Target: Aegerolysin, from *Sinimarinibacterium flocculans*: MSIAGKWNVTIKAPTGPQKTVLELAESSGTITGSQTGNGTSTPISDASFDGSKLVWTNHVTKPLKMKVVFTATVSGDTMEGKCKAGLMGSYSFTATRA

Parent sequence, an antibody Fv, numbered sequentially along each chain: VH: QVQLQQSGAELMKPGASVKISCKSTGYTFTDYYIEWIKQRPGHGLEWIGEIDPKDGFANYNEKFKGKATFTADTSSNTAYMQLSSLTFEDSAVYYCARLQDEDGNLYLDYWGQGTSVTVSS VL: DIVMTQSPSSLSASLGGRVTITCKASQDVDNSLGWYQHRPGKGPRLLIHYASRLQPGIPSRFSGGGSGRDYSFNISNLEPEDIATYYCLQTKYPATFGGGTKLEIK

The predicted pose of the binder on its target:
């Protein structure tokens, strides 16, 4: 099952769920894409997928600049994982195919 | 053996800038974030922010945005913190530390010896 | 910001004795908590991470426990080198330290 396409991502933040859309493209083993939240879209980087584990990085620009690394276990049309921004914190997230 | 070696004490005037170094040895420098911590006399420890040496991207505690700027030099395995527009409240000992991440379990496993910055007229 | 309320702020104990230091978080930090020793003139040293996991090379007379918002740290069989300030640090949210506990040994 290809991981390409749109994913509805919900991050479980202390202030309530934060919803974004992750759009993935896969070509010749290379994964690219973007992540869009509250009207702001940023490209992802350093993405990899081994058949069950998906990792990607988002350099968020709003409301604060920070580097966020997402690590997920992919199971069919769902993802479960954590996003980390070093000592800015670590938060669980889930995703479903849009 | 992992070691973080910081630059020496600095005596500064208000309004100046200072740059503190943190040289890493004994591990792959680009594999770990470097954290920066402030300790004022009579106060506890306060997290300033961090840098990923691999790409130079930094995360800052909001309180220190505009005060601290981080850089890293992978050719010398050295991280830097610059403090700008110094005031008396910037007088402190500053530490660097290595961030360990064991499957989301985050901790500071090795620390530098500290760099004293004194701001006086 | 997550407030880490560390108690006591200072304490004095006898050699060979036992002390307990606590940290209470303003929110559940899910065991993302470490204990650090800061001796005068040296950089801090990690003792315990993930609430209860002893760092390699640290004597077993140091221990930690707790969960949720409530964490404890113990030193048994106190030795002269244990004179230090001790800090907890939570890392689930933007990192914050406890206020510190200055330990003196009589």
């Amino acid at each position: 099952m290809s991981i390409a396409g749109k994913w509805n991502v919900t991050i479980k933040a202390p202030t309530g769920p934060q919803k974004t859309v992750l759009e993935l493209a896969e070509s010749s083993g290379t994964i690219t894409g973007s992540q869009t939240g509250n009207g702001t879209s940023t490209p992802i980087s350093d993405a990899s997928f081994d058949g069950s584990k998906l990792v990607w990085t988002n350099h968020v620009t709003k409301p604060l600049k920070m580097k966020v690394v997402f690590t997920a276990t992919v199971s069919g049309d769902t993802m479960e994982g954590k996003c980390k921004a070093g000592l800015m914190g670590s938060y669980s997230f889930t995703a479903t195919r849009a | 053996q992992v070691q973080l070696q910081q630059s020496g004490a600095e005596l500064m005037k208000p309004g100046a800038s200072v740059k503190i170094s943190c040289k890493s040895t004994g591990y792959t420098f680009t594999d770990y974030y470097i954290e920066w911590i402030k300790q004022r006399p009579g106060h506890g420890l306060e997290w300033i922010g961090e840098i990923d040496p691999k790409d130079g991207f930094a995360n800052y505690n909001e309180k220190f945005k505009g005060k601290a700027t981080f850089t890293a030099d992978t050719s010398s395995n050295t991280a830097y913190m610059q403090l700008s527009s110094l005031t008396f409240e910037d007088s402190a000992v500053y530490y660097c530390a290595r961030l360990q991440d064991e499957d989301g379990n985050l901790y500071l496993d090795y620390w530098g010896q500290g760099t004293s910055v004194t701001v006086s007229s | 910001d997550i407030v880490m309320t560390q108690s006591p702020s200072s304490l004095s104990a006898s050699l060979g004795g036992r002390v307990t230091i606590t940290c209470k978080a303003s929110q559940d930090v899910d065991n993302s908590l470490g204990w650090y020793q800061h001796r005068p003139g040296k950089g801090p040293r990690l003792l315990i991470h993930y609430a209860s996991r002893l760092q390699p090379g640290i004597p077993s007379r140091f221990s930690g426990g707790g969960s949720g918002r409530d964490y404890s740290f113990n030193i048994s069989n106190l030795e002269p080198e244990d004179i230090a300030t001790y800090y907890c640090l939570q890392t689930k949210y933007p990192a914050t330290f406890g206020g510190g506990t200055k330990l003196e040994i009589k």

Every structure and every binding outcome in this talk was computed from predicted interfaces, and none has been measured.

## VH Tyr33Arg + VH Glu50Phe

In silico, the affinity of the Tyr33Arg + Glu50Phe mutant declined sharply relative to the parent sequence. In the parent, Tyr33 in CDR-H1 packed against target Gly86. Glu50 in CDR-H2 touched Gly86 and Leu87, and its side chain hydrogen-bonded to the backbone of Leu87. The mutant gave no binding pose that could be trusted, so its new contacts can't be read. One likely factor is that Phe50 had no polar group to replace that hydrogen bond. The parent sequence stood.

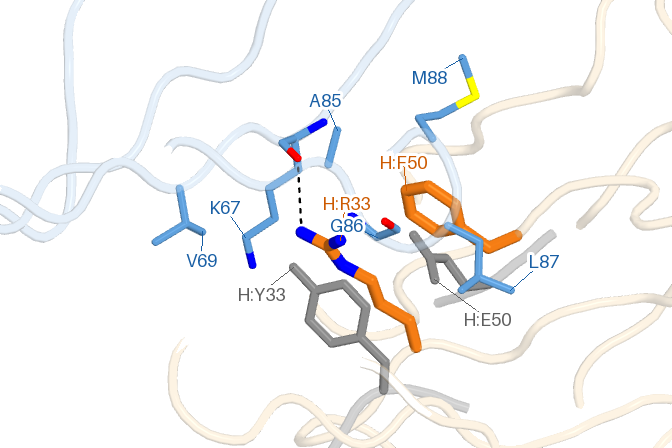
Close-up of VH Tyr33Arg and Glu50Phe near target Gly86, Leu87 and Met88, with old side chains in gray, new ones in orange and target residues in blue. These views use one predicted model apiece and draw its polar contacts as dashes; the text follows the consensus of the predictions, so the two can differ.

## VH Glu35Lys + VH Asp55Tyr

The Glu35Lys + Asp55Tyr mutant's predicted binding to the target fell far short of the parent sequence's. Glu35, in CDR-H1, had packed on target Leu87, while Asp55, in CDR-H2, had formed a salt bridge with target Lys67. Again the model found no reliable pose. Tyrosine carries no negative charge, so the loss of the Lys67 salt bridge probably hurt, though the charge reversal at position 35 may have done as much. The parent was unchanged.

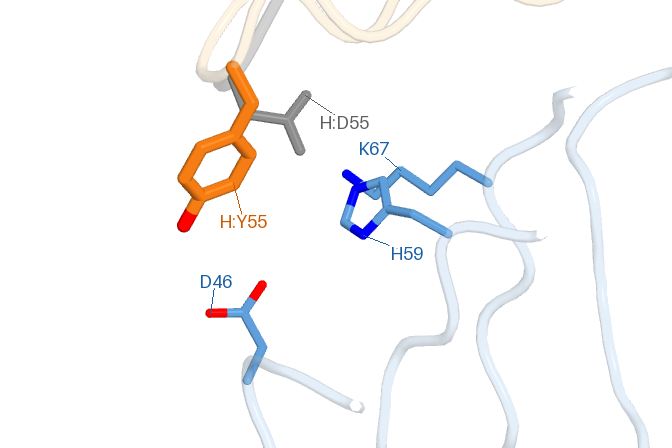
Close-up of VH Asp55Tyr, with the mutant laid onto the earlier design's pose, near target Asp46, His59 and Lys67.

## VH Tyr33Trp + VL Tyr93Glu

Binding after Tyr33Trp + Tyr93Glu was predicted to be about the same. Trp33 kept the contact with target Gly86, one aromatic ring standing in for another. In CDR-L3, Tyr93 had packed on target Pro14 and Tyr91, and Glu93 made only glancing contact there. VH Asp103 gained a salt bridge with target Lys53, while VH Phe57 and Asn59 lost contacts around His59, Met66 and Lys67. Those gains and losses may have roughly cancelled. With no clear advantage, the mutant was not carried forward.

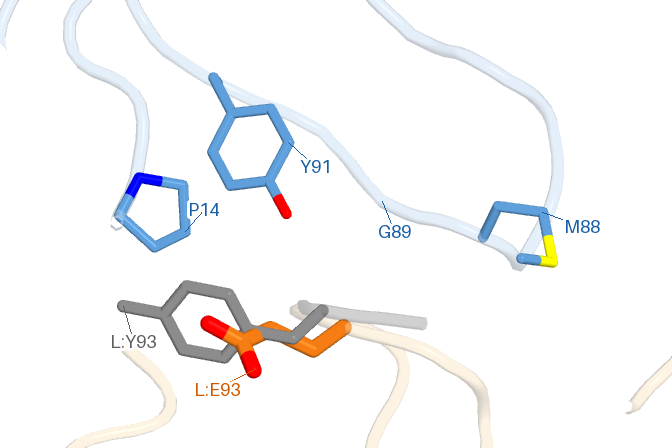
Close-up of VL Tyr93Glu near target Pro14, Met88, Gly89 and Tyr91.

## VH Phe57Asn + VH Asp101Tyr

The predicted affinity of the Phe57Asn + Asp101Tyr mutant, set against the parent sequence, came out behind. Phe57, in CDR-H2, had covered target His59, Met66 and Lys67; the smaller Asn57 reached only Lys67. Asp101, in CDR-H3, had held a salt bridge with target Lys84, and Tyr101 merely packed against that lysine. The simplest inference is that lost hydrophobic surface and a lost charge pair both counted, but the two can't be separated here. The parent sequence stayed in place.

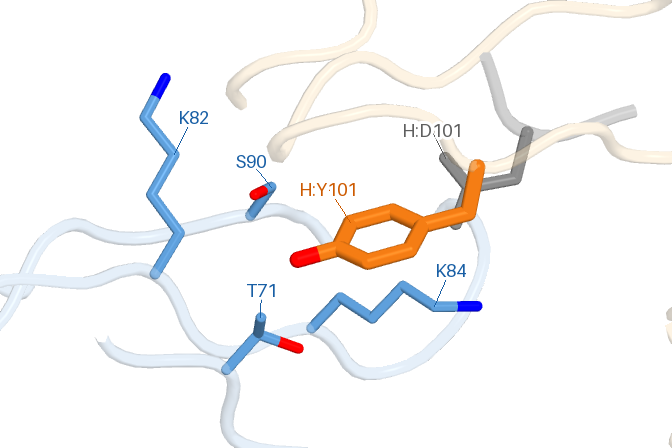
Close-up of VH Asp101Tyr near target Thr71, Lys82, Lys84 and Ser90.

## VH Gly104Leu + VL Lys92Asp

Against the target, the Gly104Leu + Lys92Asp mutant was predicted to perform worse than the parent sequence. Gly104, in CDR-H3, had scarcely met the target; Leu104 packed on target Lys82 and Lys84. On the light chain, Lys92 had made a backbone-to-backbone hydrogen bond with target Ser90, and Asp92 lost it. VH Asn59 also let go of Met66, and VL Tyr93 of Tyr91. The new leucine contacts evidently didn't make up for the whole, and the lost hydrogen bond is one plausible reason. The parent remained as it was.

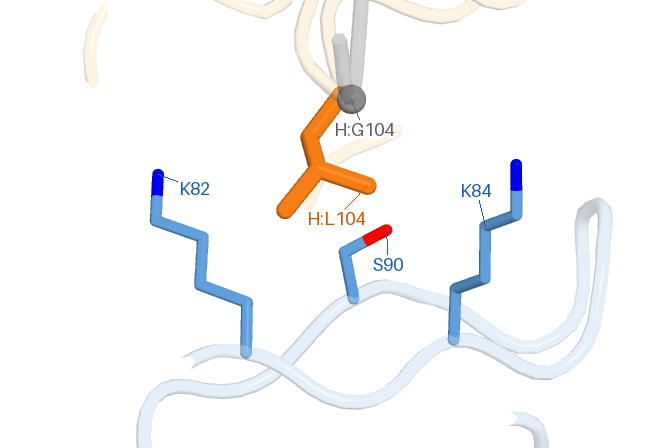
Close-up of VH Gly104Leu near target Lys82, Lys84 and Ser90.

## VH Glu50Tyr + VL Pro94Glu

In silico, the affinity of the Glu50Tyr + Pro94Glu mutant declined relative to the parent sequence. Tyr50 packed on target Ala85 and Gly86, but gave up Leu87 and the hydrogen bond to its backbone. In CDR-L3, Glu94 kept Pro94's packing on target Met88 and added a backbone-to-backbone hydrogen bond there. VH Leu108 also picked up Leu87, while VH Asn59 lost its contacts with Met66 and Lys67. The loss of Glu50's hydrogen bond may have outweighed the gains. The parent held.

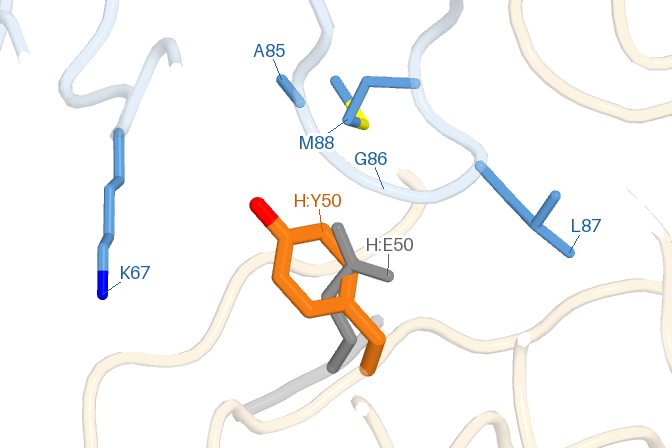
Close-up of VH Glu50Tyr near target Lys67, Ala85, Gly86, Leu87 and Met88.

## VH Leu99Ala + VL Thr91His

The Leu99Ala + Thr91His mutant's predicted binding to the target lagged behind the parent sequence's. Leu99, in CDR-H3, had packed on target Gly86 and Leu87. Alanine, with much less side chain, made no lasting contact. His91, in CDR-L3, kept Thr91's packing on Leu87. Two neighbors in CDR-H3 moved into the area, Leu106 touching Gly86 and Leu108 touching Leu87, while VH Asn59 lost Met66. Lost hydrophobic bulk at position 99 is the likelier cause, though histidine's share wasn't isolated. The parent stayed put.

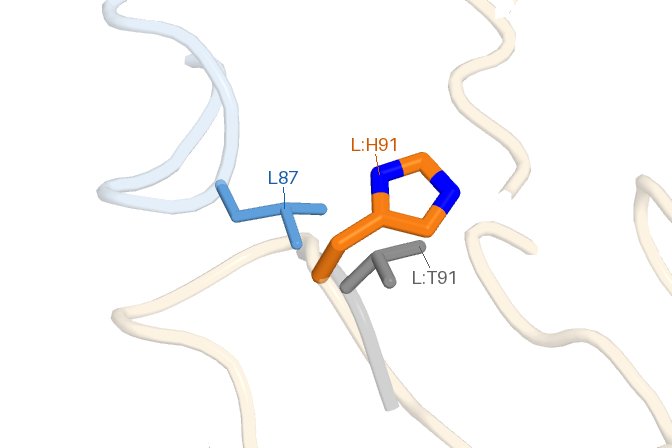
Close-up of VL Thr91His beside target Leu87.

## VH Tyr33Arg + VH Leu108Gln

Binding after Tyr33Arg + Leu108Gln was predicted to be weaker. The contact picture hardly moved: Arg33 still packed on target Gly86, and residue 108, in CDR-H3, only grazed target Leu87 both before and after. So the contacts alone don't explain the drop. One tentative reading is that a charged chain at 33 and a polar one at 108 suited this patch less well than an aromatic and a hydrophobic one. The parent sequence was kept.

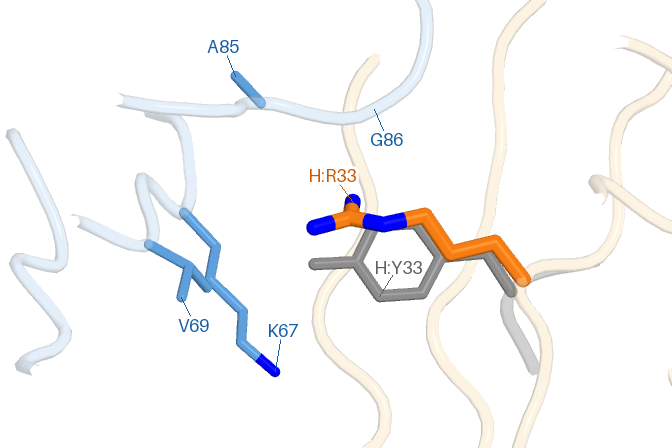
Close-up of VH Tyr33Arg near target Lys67, Val69, Ala85 and Gly86.

## VH Asp52Glu + VH Asp101His

The predicted affinity of the Asp52Glu + Asp101His mutant, set against the parent sequence, came out far behind. In the parent, Asp52 in CDR-H2 paired with target Lys67, and Asp101 in CDR-H3 paired with target Lys84, both as salt bridges. The mutant yielded no dependable pose. Glutamate keeps the negative charge but is longer; histidine gives the negative charge up. Losing the charge opposite Lys84 may therefore have mattered, but the longer acid at 52 can't be cleared of blame. The parent was retained.

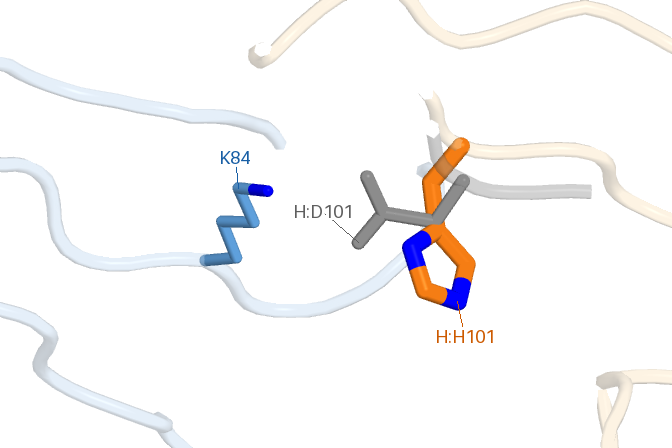
Close-up of VH Asp101His beside target Lys84.

## VH Glu50Tyr + VH Leu106Lys

Against the target, the Glu50Tyr + Leu106Lys mutant was predicted to perform far worse than the parent sequence. Tyr50 now touched only target Ala85, losing Gly86, Leu87 and the hydrogen bond to the Leu87 backbone. Leu106, in CDR-H3, had packed on Leu87; Lys106 packed on Gly86 instead. VH Phe57 gained target Lys65, and VH Asn59 lost Met66 and its hydrogen bond to the Lys67 backbone. A plausible reading is that Leu87, a hydrophobic residue, was left with too little cover. The parent sequence carried on.

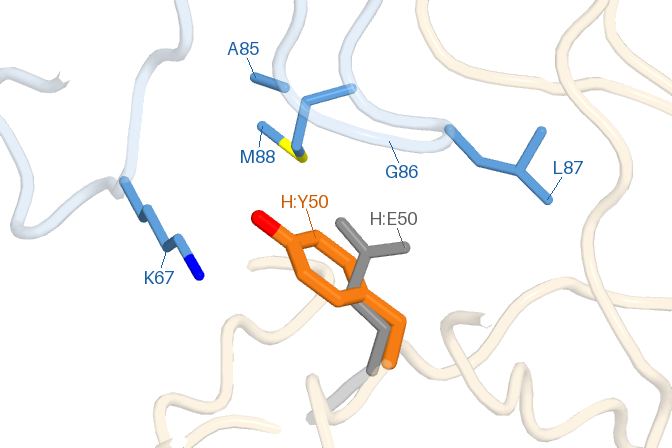
Close-up of VH Glu50Tyr, from the mutant that also carried Leu106Lys, near target Lys67, Ala85, Gly86, Leu87 and Met88.

## VH Glu50Leu + VH Asp101Trp

In silico, the affinity of the Glu50Leu + Asp101Trp mutant dropped far below that of the parent sequence. Both edits swapped an acid for a hydrophobic side chain. Leu50 could not supply Glu50's side-chain hydrogen bond to the backbone of target Leu87, and Trp101 could not supply Asp101's salt bridge with target Lys84. No trustworthy pose emerged, so the inference rests on what the parent had: two polar links that the new residues couldn't replace. The parent was still the one to beat.

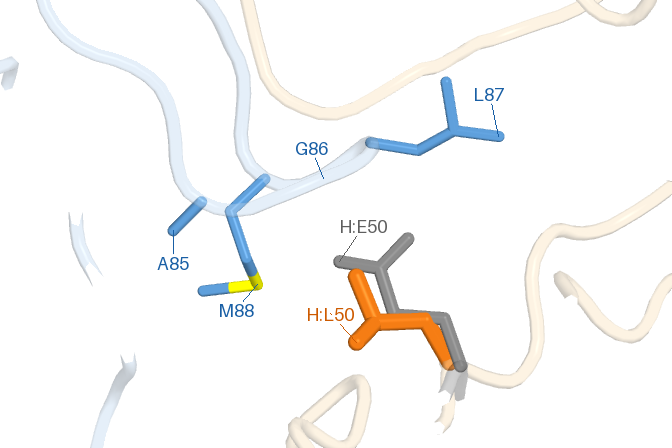
Close-up of VH Glu50Leu near target Ala85, Gly86, Leu87 and Met88.

## VH Asn59Pro + VL Ala95Val

The Asn59Pro + Ala95Val mutant's predicted binding to the target trailed the parent sequence's. Asn59, in CDR-H2, had packed on target Met66 and Met88, and its side chain had hydrogen-bonded to the Lys67 backbone. Pro59 held none of this. On the light chain, Val95 preserved both the packing on Leu87 and the backbone-to-backbone hydrogen bond. VH Phe57 also lost target His59. The contact losses point toward proline, which lacks asparagine's polar side chain, but the edits were not tested apart. The parent stayed.

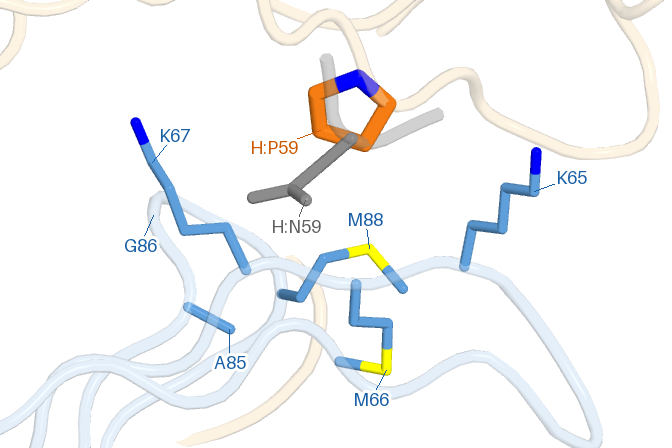
Close-up of VH Asn59Pro near target Lys65, Met66, Lys67 and Met88.

## VH Tyr33Asp + VH Glu35Phe

Binding after Tyr33Asp + Glu35Phe was predicted to be much weaker. These are neighboring CDR-H1 positions: Tyr33 had packed on target Gly86 and Glu35 on target Leu87. The model settled on no credible pose, so there are no new contacts to compare. Position 33 lost its aromatic ring while position 35 swapped an acid for one, and either change might have upset this part of the interface. The parent sequence was left alone.

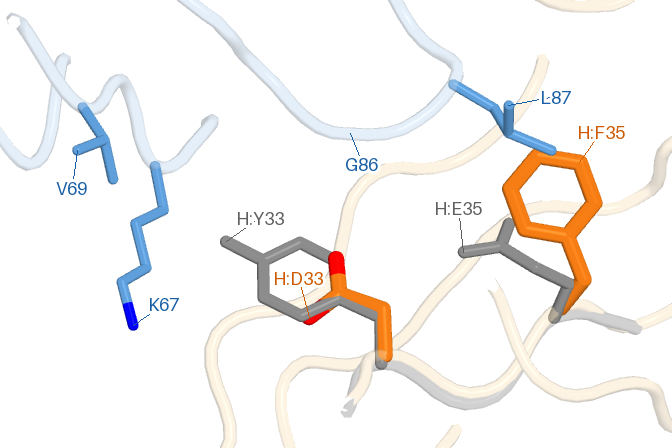
Close-up of VH Tyr33Asp and Glu35Phe, with the mutant laid onto the earlier design's pose, near target Lys67, Val69, Gly86 and Leu87.

## VH Leu108Ile + VL Lys92Gln

The predicted affinity of the Leu108Ile + Lys92Gln mutant, set against the parent sequence, came out ahead. Ile108 packed on target Leu87, where Leu108 had only brushed it. At VL 92, a backbone-to-backbone hydrogen bond with target Ser90 gave way to one from the glutamine side chain to the Ser90 backbone. VH Leu106 gained Gly86. Yet VH Phe57 lost His59, and VH Asn59 lost Met66 and its hydrogen bond to Lys67. Better hydrophobic cover of Leu87 may have helped, though neither edit can claim the credit alone. Both edits were carried forward, making this the new parent sequence.

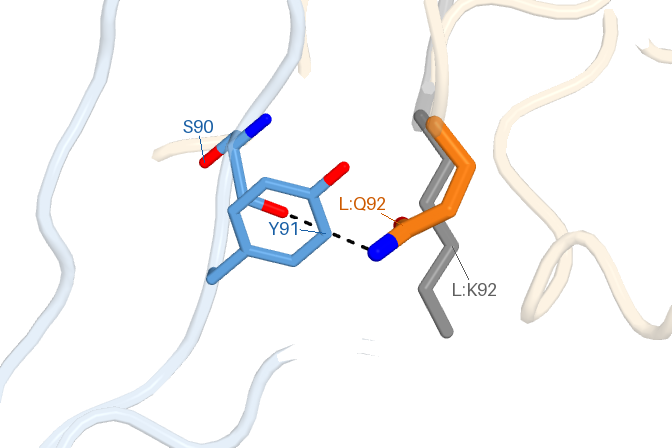
Close-up of VL Lys92Gln near target Ser90 and Tyr91.

## VH Glu50Ser + VL Pro94Met

Against the target, the Glu50Ser + Pro94Met mutant was predicted to perform worse than the new parent sequence. Ser50 is polar but short, and it made only faint contact with target Gly86 and Leu87, without Glu50's hydrogen bond. Met94 kept the packing on target Met88 and added a backbone-to-backbone hydrogen bond, and VH Phe57 regained His59. Those gains weren't enough, perhaps because serine was too small to do glutamate's job. The parent, with Ile108 and Gln92, stood.

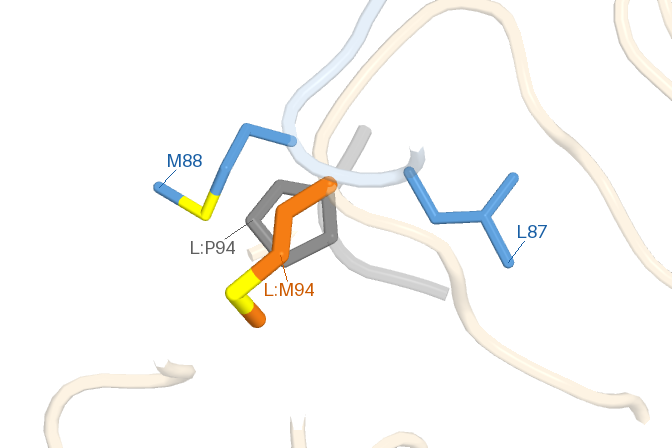
Close-up of VL Pro94Met near target Leu87 and Met88.

## VH Gly104Leu + VL Ala51Ser

In silico, the affinity of the Gly104Leu + Ala51Ser mutant improved over the parent sequence. Leu104 packed on target Thr71 and Lys82, where Gly104 had made only marginal contact. Position 51, in CDR-L2, had no steady contact with the target before or after. VH Asp101 lost some packing on Lys84. Leucine's added hydrophobic surface is the likeliest source of the gain, although serine's part was not tested separately. Both edits joined Ile108 and Gln92 in the parent sequence.

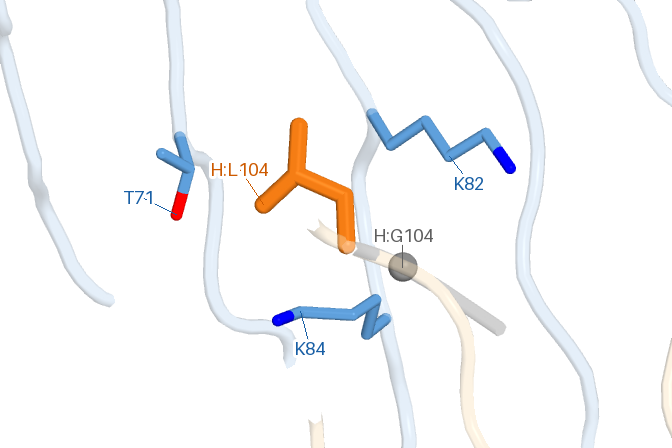
Close-up of VH Gly104Leu near target Thr71, Lys82 and Lys84.

## VH Tyr33Trp + VL Ala95Tyr

The Tyr33Trp + Ala95Tyr mutant's predicted binding to the target fell well below the parent sequence's. Tyr33 had packed on target Gly86; Ala95, in CDR-L3, had packed on target Leu87 and shared a backbone-to-backbone hydrogen bond with it. No pose was reliable this time. Trp33 had appeared earlier in a mutant predicted to match its parent, so the much bulkier side chain at 95 is the stronger suspect, but only a suspect. The parent kept its place.

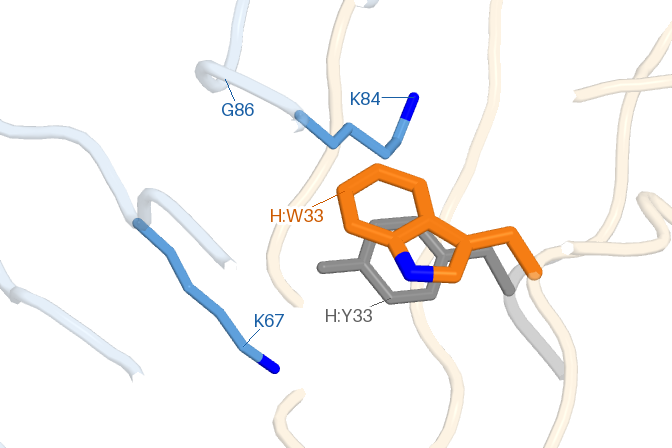
Close-up of VH Tyr33Trp near target Lys67, Lys84 and Gly86.

## VH Asp55Leu + VH Phe57Met

Binding after Asp55Leu + Phe57Met was predicted to be far weaker. Leu55 packed on target His59 but lost Asp55's salt bridge with Lys67. Met57 traded Lys67 for Lys65 while keeping Met66. Elsewhere, VH Tyr33 reached Lys67, VH Asp103 formed a salt bridge with Lys53, and the backbone of Leu104 hydrogen-bonded to Lys84, while Leu104's packing on Lys82 disappeared. Removing a negative charge opposite Lys67 probably cost more than these contacts returned. The parent sequence was not replaced.

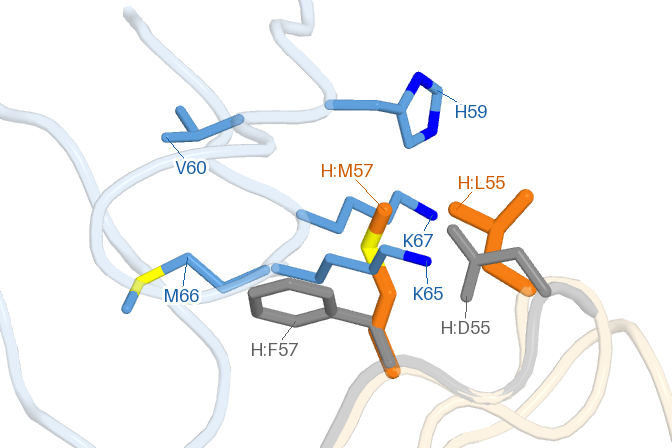
Close-up of VH Asp55Leu and Phe57Met, with the old binder laid onto the new pose, near target His59, Lys65, Met66 and Lys67.

## The final design

The overall best was the parent sequence with VH Leu108Ile, VH Gly104Leu, VL Lys92Gln and VL Ala51Ser. It was predicted to bind better than the starting antibody, and its interface was modelled with moderate confidence.

Final sequence: VH: QVQLQQSGAELMKPGASVKISCKSTGYTFTDYYIEWIKQRPGHGLEWIGEIDPKDGFANYNEKFKGKATFTADTSSNTAYMQLSSLTFEDSAVYYCARLQDEDLNLYIDYWGQGTSVTVSS VL: DIVMTQSPSSLSASLGGRVTITCKASQDVDNSLGWYQHRPGKGPRLLIHYSSRLQPGIPSRFSGGGSGRDYSFNISNLEPEDIATYYCLQTQYPATFGGGTKLEIK

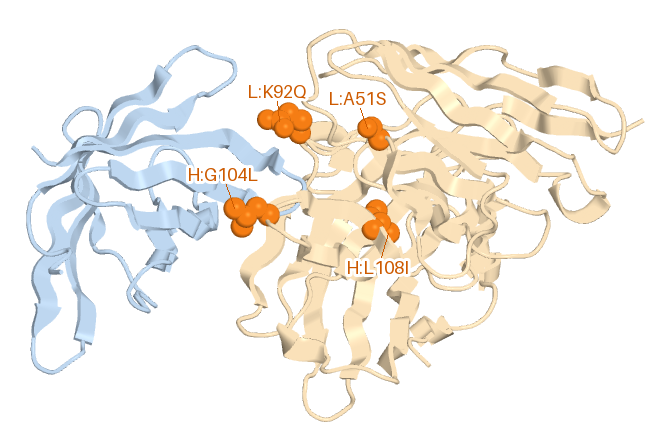
The whole final complex, with the target in pale blue, the binder in pale orange and the side chains that differ from the start as orange spheres.

## What this target wants from a binder

The predictions favor acids facing the target's lysines. VH Asp52 and Asp55 paired with Lys67, and VH Asp101 with Lys84. Every mutant that replaced Asp55 or Asp101 was predicted to be worse, always alongside a second edit. Even Asp52Glu, which keeps the charge, appeared only in a failing pair, so the shorter acid is the safer choice.

They also favor keeping VH Glu50, which both touches Leu87 and hydrogen-bonds to its backbone. Phenylalanine, tyrosine, leucine and serine all came in predicted losers, whatever the partner.

Around Gly86 and Leu87, the favored side chains are hydrophobic: leucine at VH 99 and 106, isoleucine at VH 108. At VH 33, stay aromatic; arginine and aspartate appeared only in weaker mutants, while tryptophan had one even result and one poor one. Keep VH Glu35 too, with the caution that both its replacements came in pairs. VH Phe57 is worth keeping for its cover of Met66 and Lys67.

VH Leu104 gives useful contact with Thr71 and Lys82, but it sat in one losing pair and one winning pair, so its surroundings count. At VL 92, glutamine suits Ser90 better than aspartate did. At VL 95, a small residue looks safest, and VL Pro94 has no proven better replacement.

Finally, don't count contacts alone. VH Asn59 lost its hold on Met66 and Lys67 in the first improved design, and extra contacts elsewhere often failed to rescue a mutant that had given up a salt bridge or Glu50's hydrogen bond.